Side-chain changes in a minibinder against the toxin RelE

The target was the addiction module toxin RelE from Bacteroidota: MNYNVIATHRFEKEIKRLVKKYPSLKTEFSLLIHQLKQSPKKGINIGNNCYKIRLAIASKGKGKSGGARVISYLYNSNETVYLLTVYDKNEKSGLKPNELKEMIENLVLD

The starting minibinder was: MTYEELAKIVEEEIKPQGEDAKVYLFMYDEIERKYKAGEEVSEQELRDLHDGIMMFIRIFIEE

In silico complex, binder last:
Amino acid sequence: MNYNVIATHRFEKEIKRLVKKYPSLKTEFSLLIHQLKQSPKKGINIGNNCYKIRLAIASKGKGKSGGARVISYLYNSNETVYLLTVYDKNEKSGLKPNELKEMIENLVLD
Amino acid sequence: MTYEELAKIVEEEIKPQGEDAKVYLFMYDEIERKYKAGEEVSEQELRDLHDGIMMFIRIFIEE
């Protein structure tokens, strides 16, 4: 049984912006969606059933730490992974704890 | 959803994207191979590809 993957409006706006800046992310994102349907716990567990997932950015040369980060929320009751936010590590170092909880609370869960 | 419904969306919306949609084209090629060979294509296989391409269309295809 594969999980559903749903992107939030915030995530969609963010990924559109990053793909314009880093076109290689379009393929990386498409692959991620496929992987998450089969492996919903992909990434590092950061609490609150959320995971932090690294996406490579091919245009960032050798020696750069970073790439993009995707924050997911795993909702087992509905077998769904929600994509909450995506950011460039060079632009943002991470999330604050209440920021994560706020994004979860803004989801419309069935 | 049926194979024929999925195939129409792929031909019209996804194949024109070329390399940008190669992940979905690879998935579609295997489904098409199975269908044309008379092998069983599960509802889950069709739904997984359909979900992925609809998200791709919504996010990246301007119209």
């Amino acid at each position: 049984m594969n999980y559903n993957v749903i992107a939030t409006h915030r995530f969609e706006k963010e990924i559109k912006r990053l793909v314009k800046k880093y076109p290689s992310l379009k393929t990386e994102f498409s692959l991620l969606i496929h992987q998450l349907k089969q492996s919903p716990k992909k990434g590092i567990n950061i609490g609150n059933n959320c995971y932090k997932i690294r996406l490579a950015i091919a245009s960032k040369g050798k020696g750069k730490s970073g790439g993009a980060r995707v924050i997911s929320y795993l909702y087992n009751s509905n077998e769904t992974v929600y994509l909450l936010t995506v950011y460039d590590k060079n632009e943002k170092s991470g999330l604050k704890p209440n920021e994560l909880k706020e994004m979860i609370e803004n989801l419309v869960l069935d | 959803m049926t194979y024929e419904e999925l195939a129409k969306i792929v031909e019209e919306e996804i194949k024109p994207q070329g390399e940008d949609a190669k992940v979905y084209l690879f998935m579609y090629d295997e489904i098409e191979r199975k269908y044309k060979a008379g092998e069983e294509v599960s509802e889950q296989e069709l739904r997984d590809l359909h979900d992925g391409i609809m998200m791709f269309i919504r996010i990246f295809i301007e119209e």

All structures and binding effects described here were predicted by computation, and none was measured.

The first variant combined I59->F and E63->Q. On the binder's third helix, I59 had rested against target E12, I15, K16 and F29, while terminal E63 had no lasting contact. Modeling suggested that the binder gained affinity, and this variant became the incumbent. F59 traded target K16 for A7, and binder F60 picked up target I15. The larger ring may have filled this patch better, but neither change was tested alone.

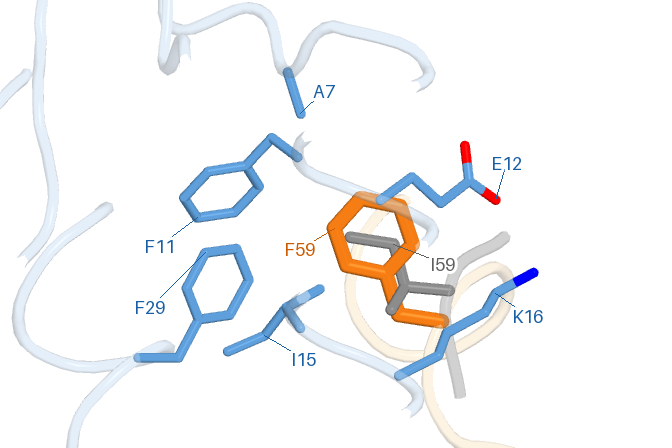
I59->F, with the old side chain gray, the new one orange, and target A7, F11, E12, I15, K16 and F29 blue. Only one of the repeated predictions is pictured each time, with dashes for its possible hydrogen bonds; the text counts only contacts that most of the models share.

Next came M27->Y on the second helix and G52->I on the third. M27 had touched target H34, and G52 had no steady partner. Predicted binding was sharply down against the incumbent. No reliable pose emerged, so contacts could not explain the loss.

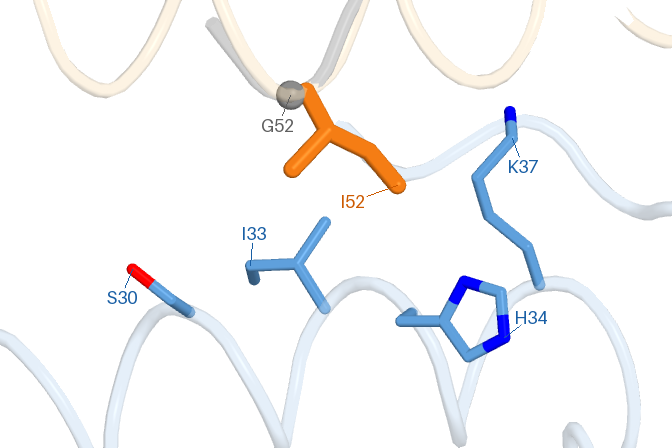
G52->I near target S30, I33, H34 and K37.

R47->Q removed a third-helix charge that had no persistent contact with RelE. Modeled recognition of the target was intact, and the incumbent stayed. Q47 also found no partner, and binder R58 lost its packing against target E12. Position 47 probably contributed little.

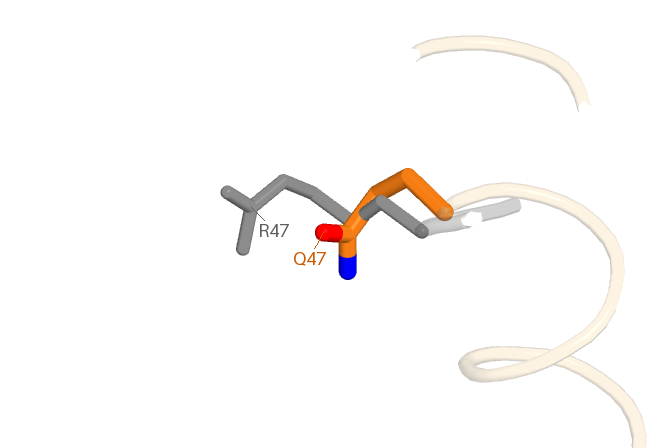
R47->Q, with no target residue close enough to draw.

F60->L replaced a third-helix ring that lay against target I15, V19, K26 and F29. Its predicted effect was to reduce binding greatly. The complex could not be placed with confidence, but leucine was plausibly too small to cover this largely nonpolar patch.

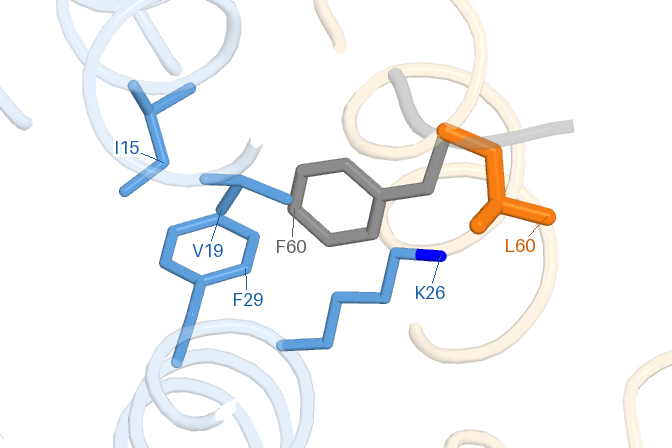
F60->L laid onto the earlier pose, with target I15, V19, K26 and F29.

Y24->L and M27->Y both altered the second helix. Y24 had packed against and hydrogen-bonded to target S30, and M27 had touched target H34. Modeling suggested a large gain in affinity, and the pair was carried forward. L24 still met S30, without the hydrogen bond, Y27 lay against H34, and binder V23 reached target T27. The smaller leucine may have let the helix settle closer, although the two contributions were not separated.

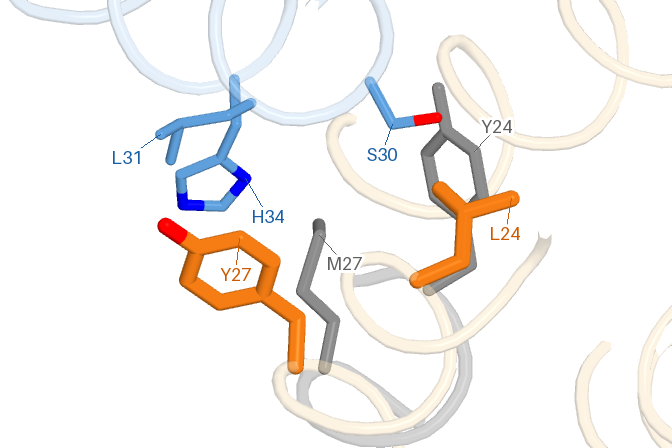
Y24->L and M27->Y beside target S30, L31 and H34.

G52->I was then tried alone, at a glycine that only grazed target I33. Computed binding went up, making this the incumbent. I52 packed against target S30, I33 and H34, probably filling empty space, and binder Y27 gained a hydrogen bond to that histidine. This design differed from the second variant only at position 24, suggesting that Y27 and I52 together suited a leucine there but not a bulky tyrosine.

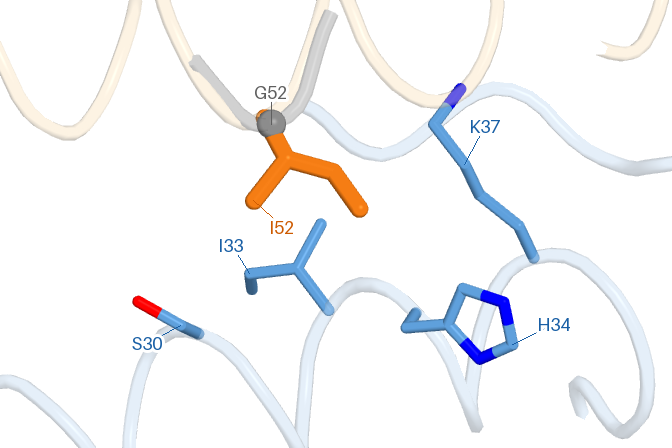
G52->I with target S30, I33, H34 and K37.

M55->V shortened a third-helix side chain that contacted target F29 and I33. In this variant, predicted recognition was poorer. V55 kept both partners, so contacts alone did not explain the drop. Valine may have fitted less snugly, and its branching next to the backbone suits helices less well.

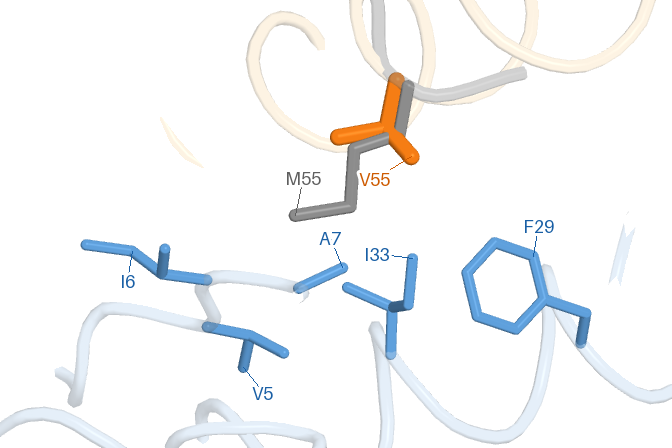
M55->V near target V5, I6, A7, F29 and I33.

K22->T replaced a second-helix lysine that leaned on target T27. The modeled result was much weaker binding. T22 held no steady contact, and binder D48 lost its hydrogen bond to target N2. That distant effect hinted at a shift of the whole binder, since the local loss seemed too small to account for the result.

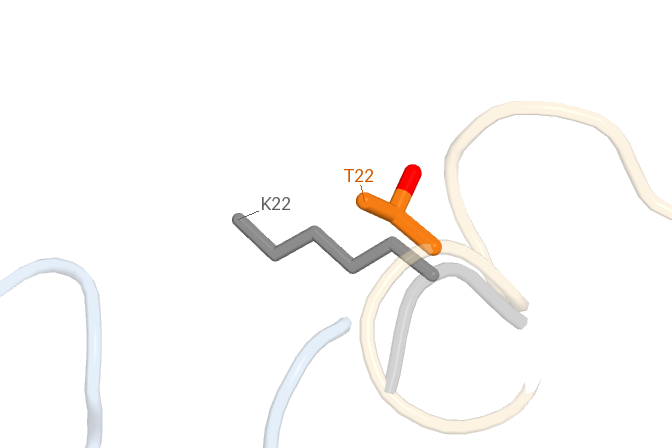
K22->T, with the old binder laid onto the new pose and no target residue near enough to draw.

D48->N neutralized a third-helix aspartate that hydrogen-bonded to target N2 and formed a salt bridge with target K37. Modeling suggested that the binder retained its affinity, and the incumbent stood. N48 kept the hydrogen bond and still touched K37, while binder Q44 came against target N2. This salt bridge seemed dispensable, perhaps because binder D51 also paired with that lysine.

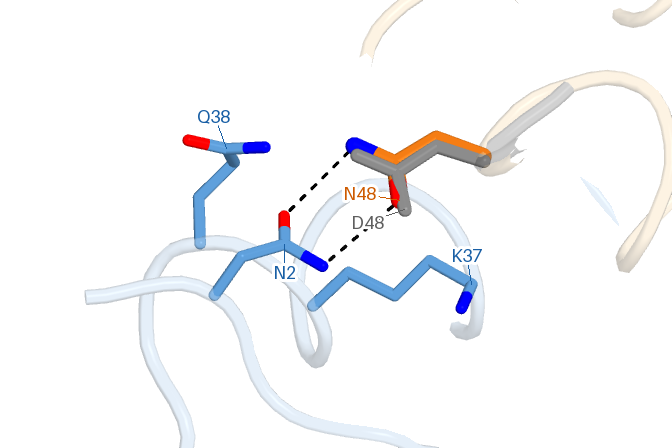
D48->N beside target N2, K37 and Q38.

L24->P and D48->P changed the binder's contacts with target S30 and with target N2 and K37, respectively. Predicted binding fell far below the incumbent's. P24 only brushed S30, and P48 touched N2 without any polar bond. Binder I52 and F56 also lost target S30 and K26, respectively. Proline cannot donate a backbone hydrogen bond, so one or both helices were probably distorted.

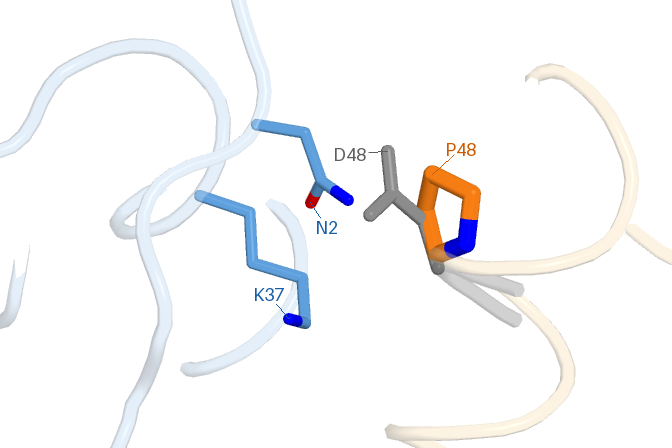
D48->P with target N2 and K37.

Y27->L removed the ring that packed against and hydrogen-bonded to target H34. Computed recognition was about the same, and the change was not kept. L27 still lay against H34, suggesting that nonpolar bulk mattered more here than the hydrogen bond.

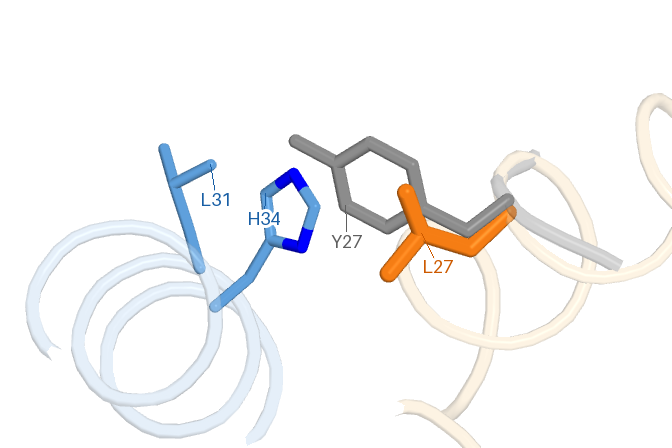
Y27->L beside target L31 and H34.

D48->T came with F59->K. D48 had engaged target N2 and K37, and F59 in this incumbent covered target A7, E12, I15, K16 and F29. The expected effect was a severe reduction in binding, with no dependable pose. Putting a positive charge among nonpolar groups and beside target K16 was a likely cost, though the threonine may have contributed.

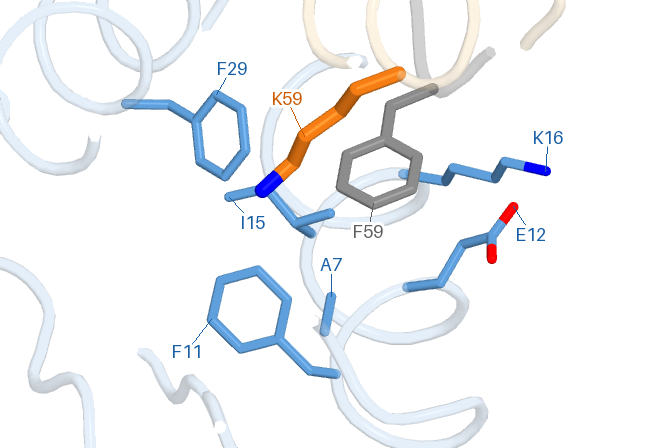
F59->K laid onto the earlier pose, with target A7, F11, E12, I15, K16 and F29.

Y27->L and F59->I replaced two rings, one on target H34 and the other on the patch around target I15 and F29. Modeling suggested that affinity held, and the incumbent remained. L27 kept H34, I59 touched target E12, K16 and F29, and binder I52 exchanged target S30 for K37. Isoleucine appeared adequate in this setting, a caution against crediting the first variant's gain to phenylalanine alone.

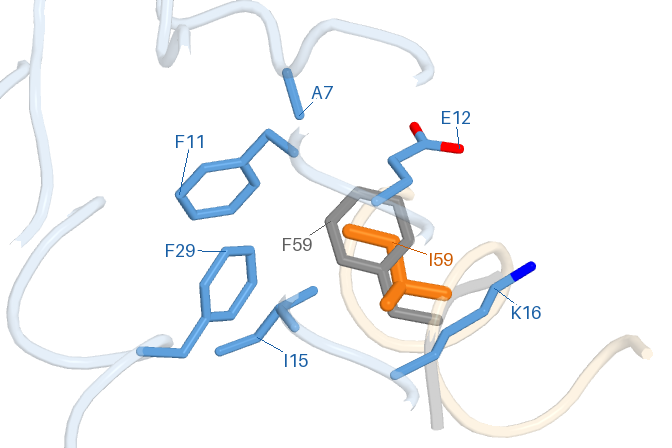
F59->I among target A7, F11, E12, I15, K16 and F29.

D20->N and Y27->N altered the second helix's salt bridge to target K26 and its ring on target H34. Modeled binding was far down. N20 touched K26 without the charge pairing, N27 hardly reached H34, and binder V23 lost target T27. Either the missing charge or the thinner packing could have been responsible.

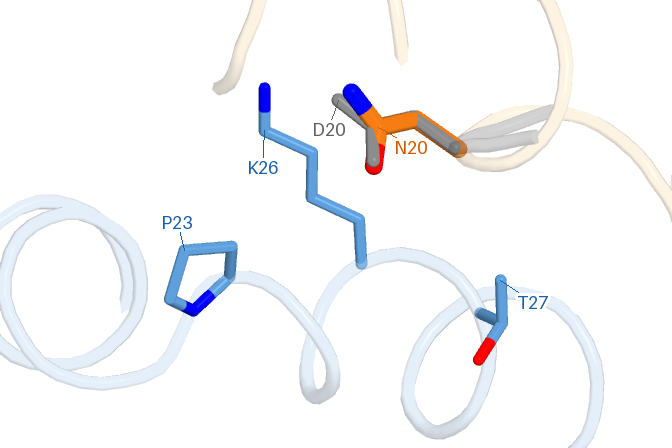
D20->N near target P23, K26 and T27.

K22->S and F59->V shortened the side chains facing target T27 and the patch around target F29. Predicted recognition was poorer. S22 scarcely met T27, and V59 kept only target E12 and K16. Binder D48 added packing against target N2, and binder I52 swapped target S30 for K37. Both new residues probably lacked reach, but the contacts left unexplained why the loss was milder than with K22->T.

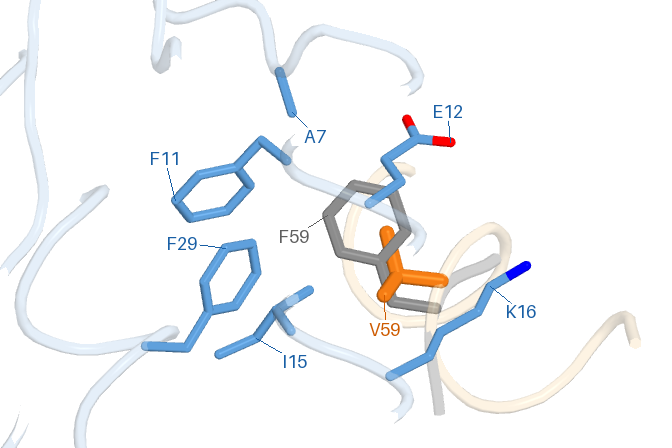
F59->V with target A7, F11, E12, I15, K16 and F29.

V23->T and I52->S introduced two hydroxyls. V23 had contacted target T27, S30 and L31, and I52 had contacted target S30, I33 and H34. The computed effect was to reduce binding greatly. T23 kept S30 and L31 and hydrogen-bonded to the T27 backbone, while S52 made only a hydrogen bond to H34. Binder Y27 gained target L31 but lost its own bond to H34, and binder F56 left target K26. The new hydrogen bonds apparently could not repay the lost packing.

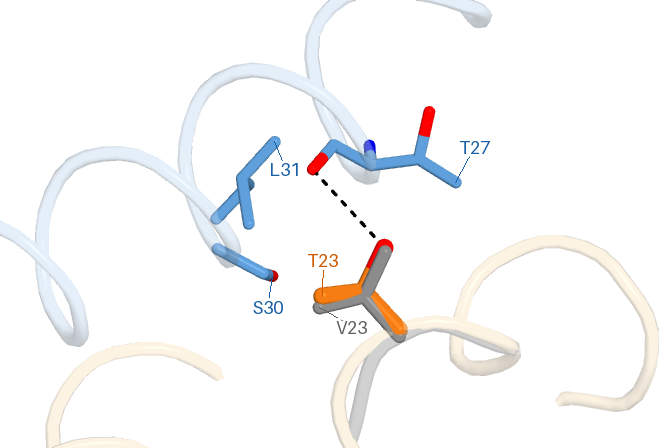
V23->T beside target T27, S30 and L31.

Y27->T and F59->K replaced the rings on target H34 and the patch around target F29. Modeling suggested a large loss of affinity and gave no trustworthy pose. Both variants with K59 fared this way, pointing to the lysine, although each carried another change.

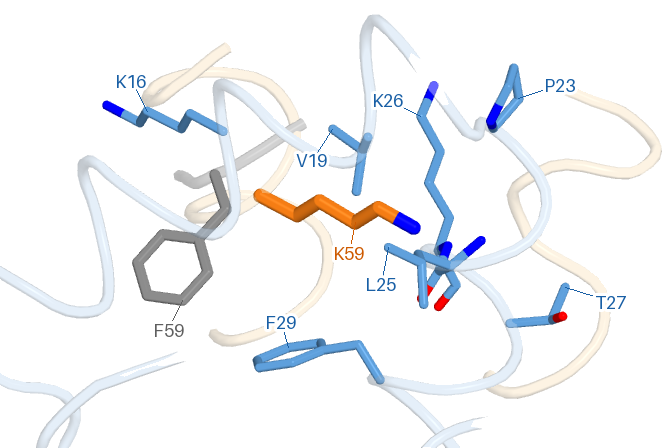
F59->K laid onto the earlier pose, with target K16, V19, P23, L25, K26, T27 and F29.

The best design was the sixth variant, which carried Y24->L, M27->Y, G52->I, I59->F and E63->Q and was predicted to bind far better than the start: MTYEELAKIVEEEIKPQGEDAKVLLFYYDEIERKYKAGEEVSEQELRDLHDIIMMFIRFFIEQ

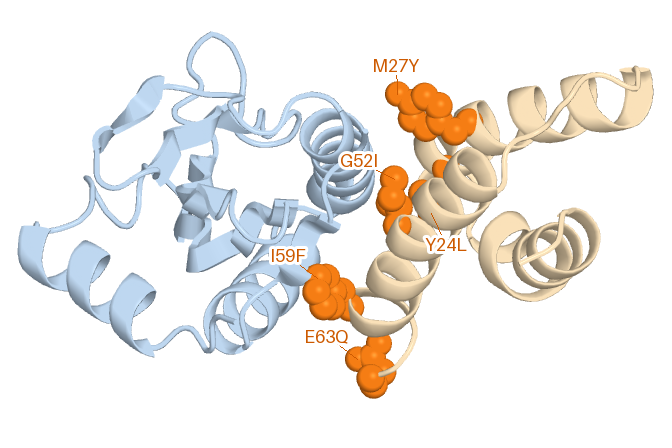
The final complex, with the target pale blue, the binder pale orange, and side chains that differ from the start as orange spheres.

Overall, the predictions favored nonpolar coverage of RelE's helices. On the binder's third helix, that meant isoleucine at 52 against target S30, I33 and H34, and three residues around target F29: methionine at 55, phenylalanine or possibly isoleucine at 59, and phenylalanine at 60. On the second helix, it meant valine at 23, leucine at 24, and tyrosine or leucine at 27 against target H34.

Around this core, the predictions favored keeping binder K22 by target T27 and, less certainly, binder D20 by target K26, while position 48 accepted aspartate or asparagine for the hydrogen bond to target N2. They disfavored the smaller residues tried at 22, 55 and 60 and, on the evidence of paired changes, prolines within the helices, lysine at 59, and small polar side chains at 23, 27 and 52.